# Nanobody variants against a Bacillaceae anti-sigma factor antagonist

An isoleucine at the end of a helix, just before a glycine, marks this site on a Bacillaceae anti-sigma factor antagonist: all three binding loops (CDRs) of the starting nanobody touch it. Every structure and binding effect described here is computed, and none is measured.

Target: MEEFVKVTKKRDGNVCTIYIDGFLDYSTIDPFTEEIISIEESVQQVIIDCSELEFIDSTGIGAIINLLHVSREKKFQIQLDGMNEAVKDLFQTIGLFEIMKSFNEGGN

Starting nanobody: QLQLVESGGGLVQAGGSMRLSCAASGSFSDFSDGWHRQAPGKQRELVAAILFGETTYDDSVKGRFTISRDNTKNTVYLQMNSLKVEDTAVYYCARVPLSRDGYAYWGQGTQVTVSS

Predicted starting complex, target first:
């Protein structure tokens, strides 16, 4: 079984959408990290499209937490979209959605 | 095998305080701890969680409840103040190992009943 991730980024005005296809884990995190670093100062909203995200581990979750801290520094809002039910259930259980809500509200 | 044991529940009058404890057997390098509750006829809902040092709370308990962790005792706590009848529920602690194959581990639940 080959593990891989494909990350693409698209911008529409002040909104940047980052698409994740595949596995987001220790062995595959670098493309996602690179897209986080390259988010331009004028971006006001980042949408992480998880519709093709198959799996995520602690490294991937940690990278999302890091993105939240970047969002506070660069003053953009974050939204996760398209998660399958397993990923959604995991994120609900660990409180990730509530943490994101706090960052978006406090990031003003 | 990880096991979680809740304690500290019971009956309390509205406006009162109560502290729940959740002792874990076993450890993981990366995990999330949380408290959830389930009221009669409702779905289980998140109350509070700790994830990578970030704490979060459901809006209905903000300012009244505090989650904390004592790593030396491998125990997570929920301090509940200014209790309301609406807080009546079975409270469950959960630990989620953030490994590739992690499953949420749940305690057996402890009943909290708030009387008016």
């Amino acid at each position: 079984m080959e593990e891989f991730v494909k990350v693409t980024k698209k911008r529409d005005g002040n909104v940047c959408t980052i698409y994740i296809d595949g596995f987001l884990d220790y062995s595959t995190i670098d493309p996602f990290t690179e897209e986080i670093i390259s988010i331009e100062e004028s971006v006001q909203q980042v949408i992480i499209d998880c519709s093709e995200l198959e799996f995520i581990d602690s490294t991937g979750i940690g990278a999302i937490i890091n993105l939240l801290h970047v969002s506070r520094e660069k003053k953009f809002q974050i939204q996760l979209d398209g998660m399958n039910e397993a990923v959604k259930d995991l994120f609900q259980t660990i409180g990730l959605f509530e943490i994101m809500k706090s960052f978006n509200e406090g990031g003003n | 095998q990880l096991q979680l044991v809740e304690s500290g529940g019971g009956l309390v009058q509205a406006g009162g305080s109560m502290r729940l404890s959740c002792a874990a057997s076993g450890s993981f390098s990366d995990f999330s701890d949380g408290w959830h509750r389930q009221a009669p006829g409702k779905q289980r809902e998140l109350v509070a969680a700790i994830l990578f040092g970030e704490t979060t709370y459901d809006d209905s308990v903000k300012g009244r409840f505090t989650i904390s962790r004592d790593n030396t005792k491998n125990t997570v706590y929920l301090q509940m103040n200014s209790l309301k009848v609406e807080d009546t529920a079975v409270y469950y602690c959960a630990r989620v190992p953030l490994s590739r194959d992690g499953y949420a581990y749940w305690g057996q639940g402890t009943q909290v009943t708030v009387s008016s």

Numbering is sequential along each chain, with no antibody scheme applied. The isoleucine is target I94, met by binder S32, L51, V96 and L98. Nearby, CDR2 covers the target's hydrophobic I61, L96 and I99. From the binder's framework, H36 and W106 rest on target T93, and D59 forms a salt bridge with target K101.

## Round 1: T56→H

The T56→H variant looks like a worse binder in the prediction than the starting design. In CDR2, threonine lies against target G95, E98 and I99 and hydrogen-bonds to the E98 backbone. Histidine keeps only the packing against E98, and binder D59 loses its salt bridge. The ring probably fits this surface poorly.

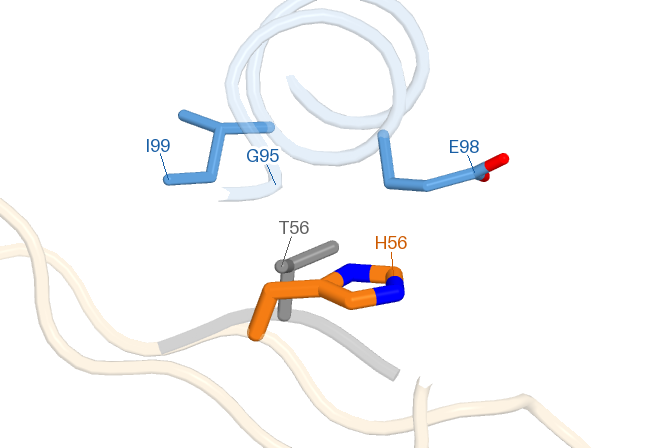
T56→H beside target G95, E98 and I99, with the old side chain gray, the new one orange and target residues blue. Here and below, any dashes link polar atoms that lie close in one sampled model; only those that persist from model to model count as bonds in the text.

## Round 2: T56→E/A104→K

Against the running best, the T56→E/A104→K variant ties on predicted affinity. Glutamate still touches target E98 and I99 but gives up G95 and the backbone hydrogen bond. In CDR3, lysine reaches target L90 and T93 and pairs with D89, where alanine has no steady contact. Gains and losses may cancel, and neither mutation is kept.

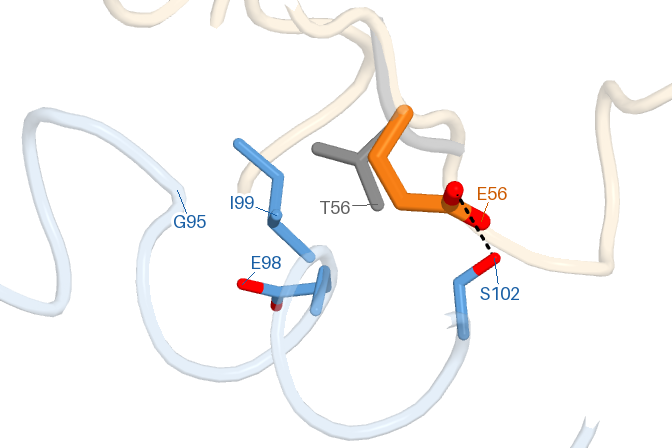
T56→E with target G95, E98, I99 and S102.

## Round 3: S99→D

With S99→D applied, binding is predicted to be maintained. This CDR3 serine only grazes target D57, and aspartate finds no lasting partner. Some polar contacts lapse elsewhere, including the salt bridge from binder R100 to target E3, at little apparent cost. The starting design stays.

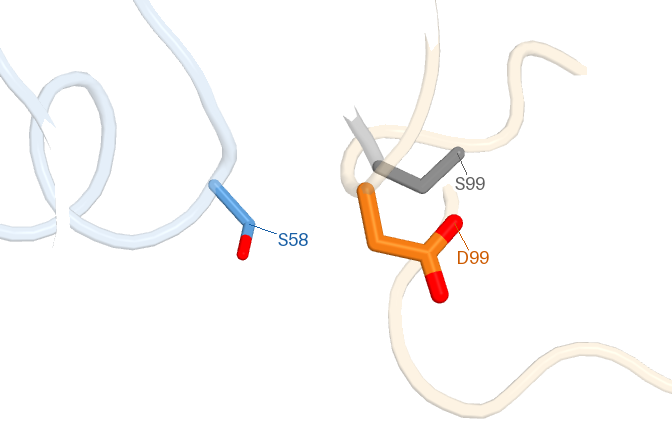
S99→D near target S58.

## Round 4: L51→F

The modelled L51→F variant looks like a weaker binder than the running best. This CDR2 leucine nests among target I61, I94, L96 and I99. Phenylalanine loses I61, and binder E54 comes away from target I99 and F103. Both side chains are hydrophobic, so shape is the likely problem.

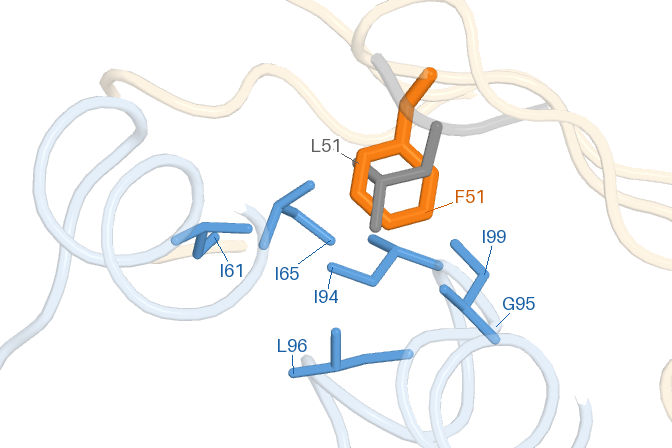
L51→F among target I61, I65, I94, L96 and I99.

## Round 5: F52→L

Against the running best, the F52→L variant wins on predicted affinity. In CDR2, phenylalanine lies across target S58, I61 and G62, while leucine meets I61 and I65. Binder L98 also gains target I61, although binder T56 loses its hydrogen bond. A branched aliphatic side chain seems to mesh better with these isoleucines, and this variant becomes the running best.

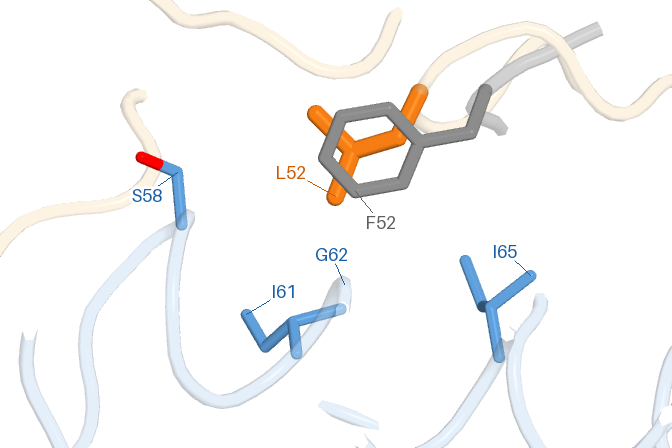
F52→L against target S58, I61, G62 and I65.

## Round 6: S32→R/L51→V

With S32→R/L51→V applied, predicted binding is sharply reduced. The CDR1 arginine adds hydrogen bonds to the backbone of target T93 and I94. However, where leucine spans target I61, I65, I94, L96 and I99, valine reaches only I99. The pose shifts, and binder H36 and L46 lose their contacts. An underfilled hydrophobic patch, the bulky arginine or both could be responsible.

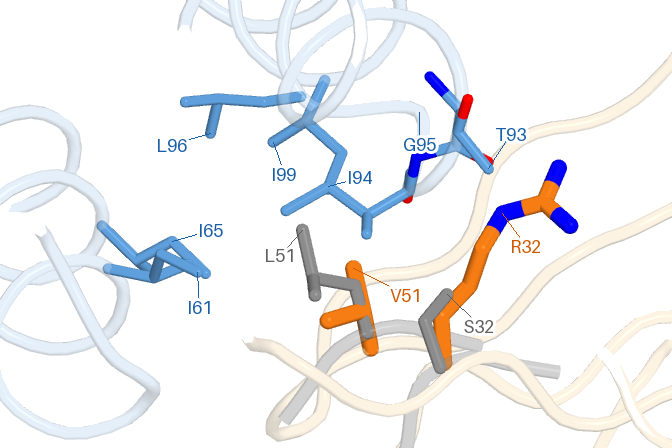
S32→R/L51→V with target I61, I65, T93, I94, L96 and I99.

## Round 7: D58→A/V96→L

The D58→A/V96→L variant is predicted to bind less well than the running best. Alanine removes a CDR2 negative charge near target E98, and leucine in CDR3 touches target I94 just as valine does. Elsewhere, binder D30 lets go of target S58, and binder E54 of target I65. The larger leucine may nudge the loops, but the mutations are not tested apart.

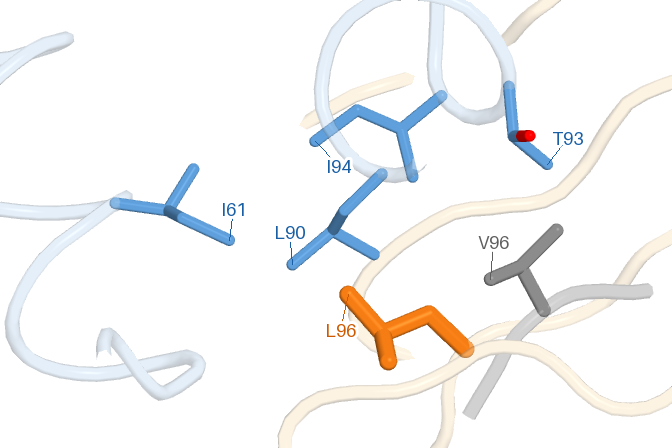
V96→L near target I61, L90, T93 and I94.

## Round 8: D30→I/L51→F

Against the running best, the D30→I/L51→F variant loses heavily on computed affinity. In CDR1, aspartate hydrogen-bonds to target S58, whereas isoleucine makes no stable contact. Phenylalanine drops target L96, and binder L98 loses its backbone bond to target S58. L51→F is unfavorable alone in round 4, and removing the aspartate may add to the damage.

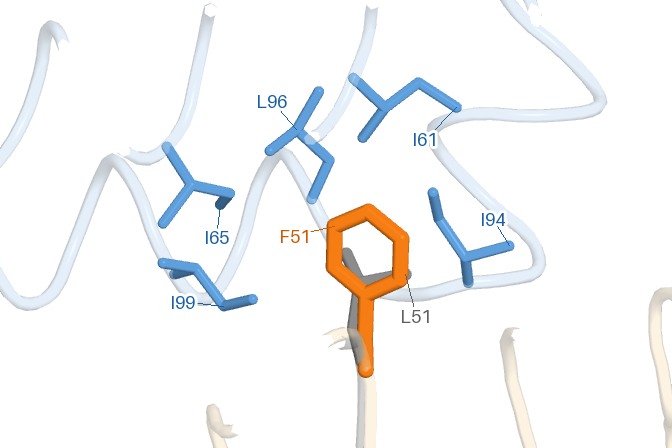
L51→F with target I61, I65, I94, L96 and I99.

## Round 9: L52→N

With L52→N applied, binding is expected to weaken. Asparagine keeps target I65 but loses I61. It is close to leucine in size, which suggests that its polar amide is what suits this hydrophobic surface less well.

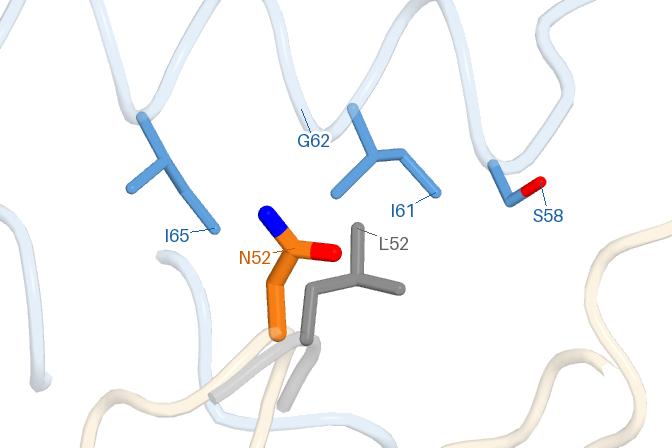
L52→N beside target S58, I61, G62 and I65.

## Round 10: L51→W

The L51→W variant looks like a far worse binder than the running best in the prediction. The complex cannot be modelled reliably, so tryptophan's contacts are unknown. Its double ring is plausibly too large for the space leucine fills between target I61 and I94.

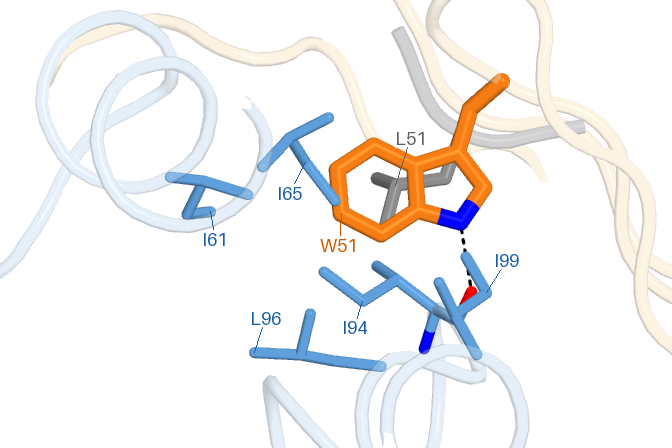
L51→W with target I61, I65, I94, L96 and I99.

## Round 11: L51→V/L98→Y

Against the running best, the L51→V/L98→Y variant loses by a wide margin on predicted affinity. Valine holds target I94 and I99 but misses I61, I65 and L96. In CDR3, tyrosine preserves leucine's packing against target S58, I61 and I94, without its backbone bond to S58. Valine also features in round 6, which casts suspicion on it without isolating it.

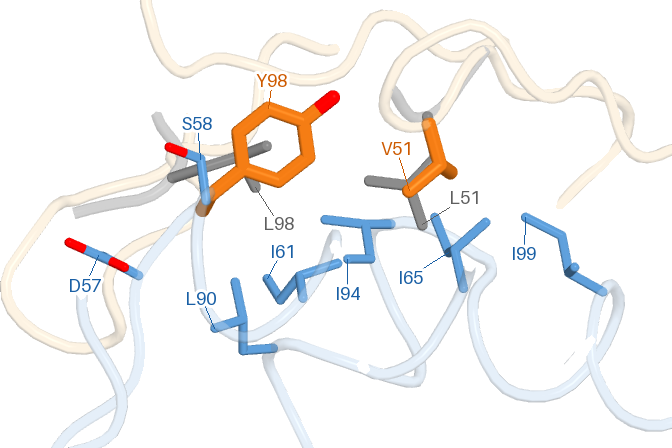
L51→V/L98→Y near target S58, I61, I65, I94 and I99.

## Round 12: E54→I/G102→N

With E54→I/G102→N applied, predicted binding is enhanced. In CDR2, isoleucine keeps target I65 and trades glutamate's hydrogen bond to target H69 for packing against I99. In CDR3, where glycine has no steady partner, asparagine bonds to the backbone of target I56 and touches L90. Either change could supply the gain, and both are carried forward.

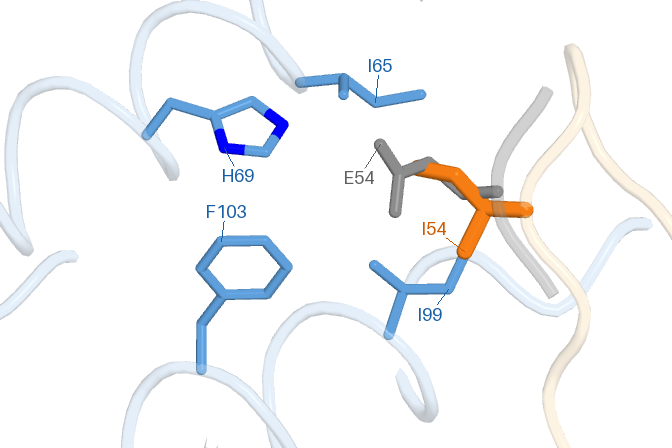
E54→I with target I65, H69, I99 and F103.

## Round 13: L51→W

The modelled L51→W variant looks like a much weaker binder than the new running best. Tryptophan lies on target S58, I61 and I65, abandoning I94, L96 and I99, and binder L52 loses target I61. The ring apparently cannot take leucine's place and crowds its neighbor instead.

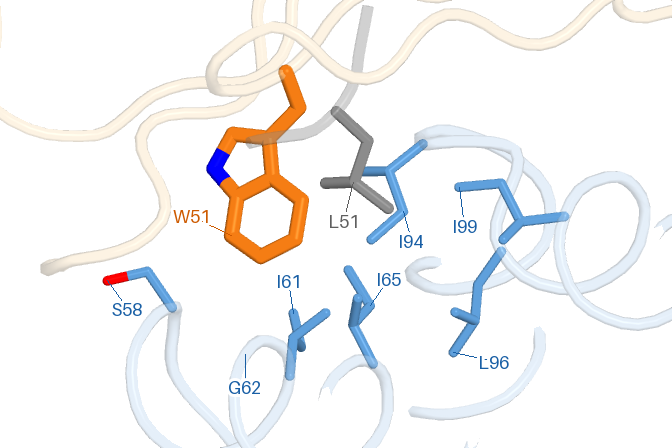
L51→W among target S58, I61, I65, I94, L96 and I99.

## Round 14: T56→I

Against the running best, the T56→I variant ties on computed affinity. Isoleucine, branched near the backbone like threonine, covers the same target G95, E98 and I99. Shape seems to matter more here than the hydroxyl. Threonine stays.

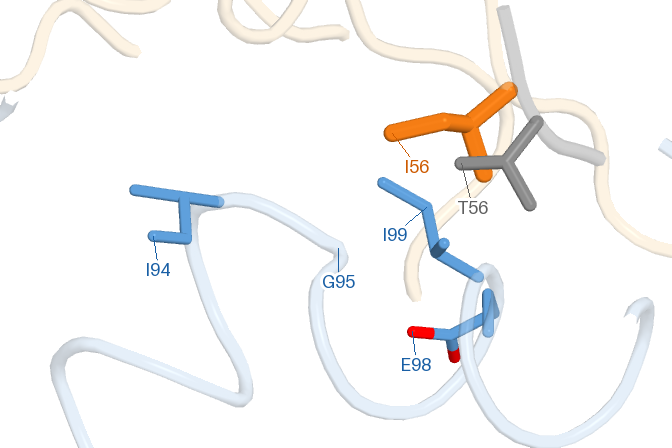
T56→I beside target I94, G95, E98 and I99.

## Round 15: L52→D

With L52→D applied, predicted binding is reduced. Like asparagine, aspartate retains target I65 and loses I61. This supports the inference that polar groups are a poor match for these isoleucines.

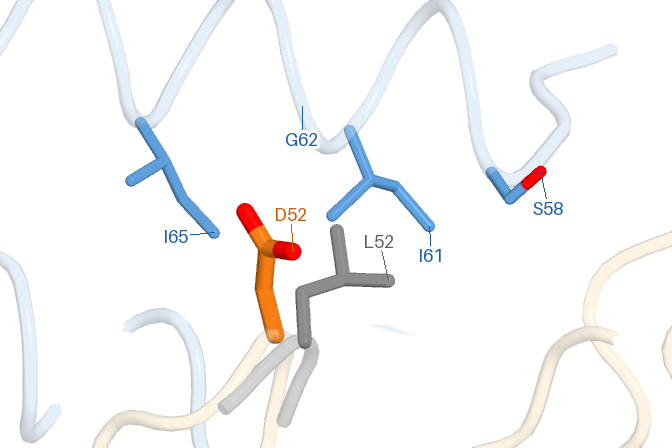
L52→D against target S58, I61, G62 and I65.

## Round 16: D58→R

In the prediction, the D58→R variant looks like neither a better nor a worse binder than the running best. Arginine removes the like charge near target E98 but forms no lasting contact. Any repulsion there is probably weak, and aspartate stays.

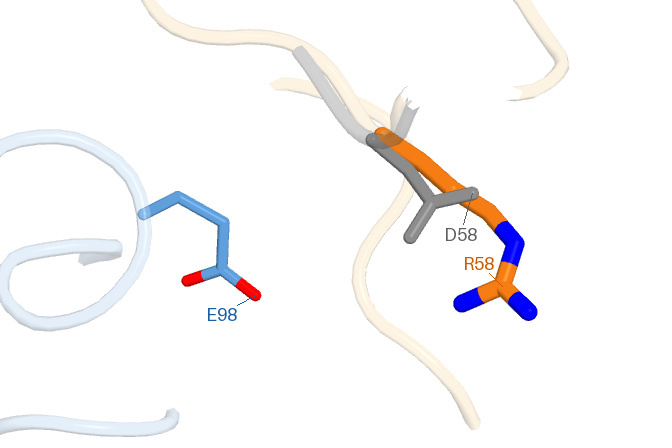
D58→R near target E98.

## Round 17: R100→M

Against the running best, the R100→M variant ties on predicted affinity. In place of arginine's salt bridge to target E3, the CDR3 methionine lies against target E54, F55, I56, A86 and V87 and bonds backbone to backbone with I56. Binder H36 and N102 lose their hydrogen bonds, perhaps offsetting the gain. The mutation is not kept.

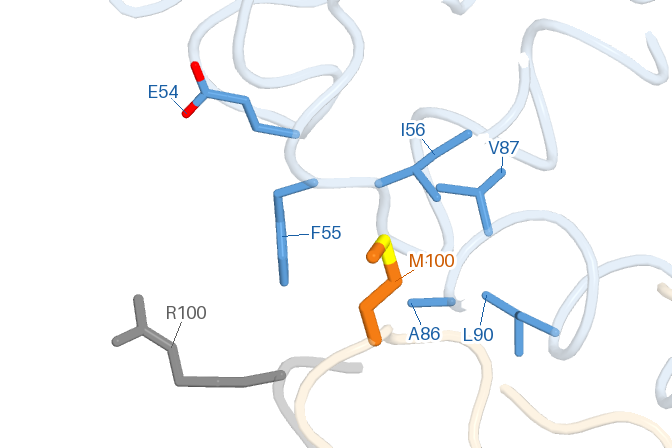
R100→M with target E54, F55, I56, A86 and V87, the old binder laid onto the new pose.

## Round 18: N102→M

With N102→M applied, binding is expected to fall. Methionine keeps target L90 and adds D57 and I61, but forfeits asparagine's bond to the target I56 backbone. Binder D30 and L98 also lose their hydrogen bonds to target S58. The added packing apparently does not repay these losses.

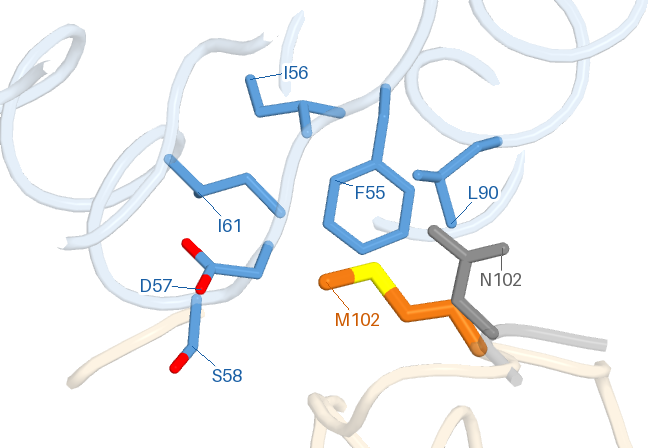
N102→M near target I56, D57, S58, I61 and L90.

## Round 19: R100→S

The R100→S variant is predicted to be a better binder than the running best, and replaces it. Serine gives up the salt bridge to target E3, touches V87 and bonds backbone to backbone with I56. Binder S99 and D101 settle against target F55, while binder N102 loses its contacts. Unlike methionine, serine adds a side-chain bond to the I56 backbone and leaves binder H36 bonded, which may explain the difference.

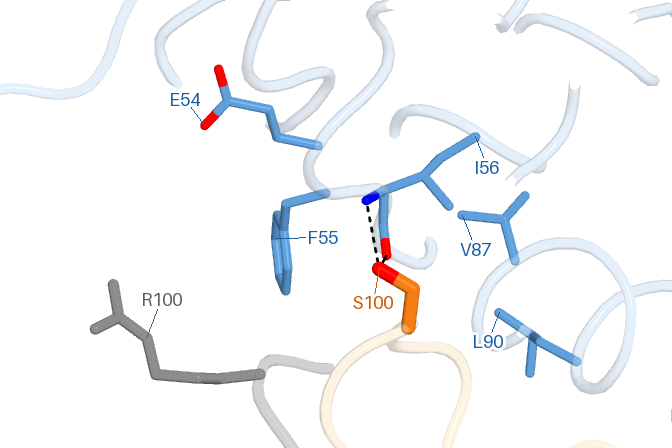
R100→S with target E54, F55, I56, V87 and L90, the old binder laid onto the new pose.

## What the predictions favor

The best design overall carries F52→L/E54→I/R100→S/G102→N. It is predicted to bind far better than the start, with a confidently modelled interface.

Final nanobody: QLQLVESGGGLVQAGGSMRLSCAASGSFSDFSDGWHRQAPGKQRELVAAILLGITTYDDSVKGRFTISRDNTKNTVYLQMNSLKVEDTAVYYCARVPLSSDNYAYWGQGTQVTVSS

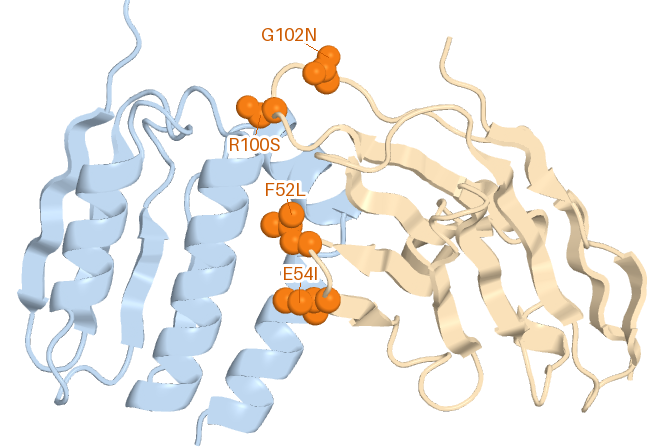
The whole final complex, with the target pale blue, the binder pale orange and side chains that differ from the start as orange spheres.

The predictions favor medium-sized aliphatic side chains over the target's I61, I65, I94, L96 and I99. Binder L51 sits at the center, and every variant replacing it fares worse, whether with an aromatic ring or, alongside other mutations, with valine. At binder position 52, leucine outperforms phenylalanine, asparagine and aspartate. Binder V96, L98 and I54 complete the cover, though I54 shares its credit with N102. Binder position 56 accepts threonine or isoleucine more readily than histidine.

Around this core, the favored design uses hydrogen bonds: binder D30 and L98 to target S58, binder H36 to the backbone of target T93, and a small serine at binder position 100 to the backbone of target I56. Charge changes aimed toward the target's acidic residues show no clear predicted benefit. The changes to avoid are resizing binder L51, making binder position 52 polar, and adding bulk at the expense of the hydrogen bonds around target S58.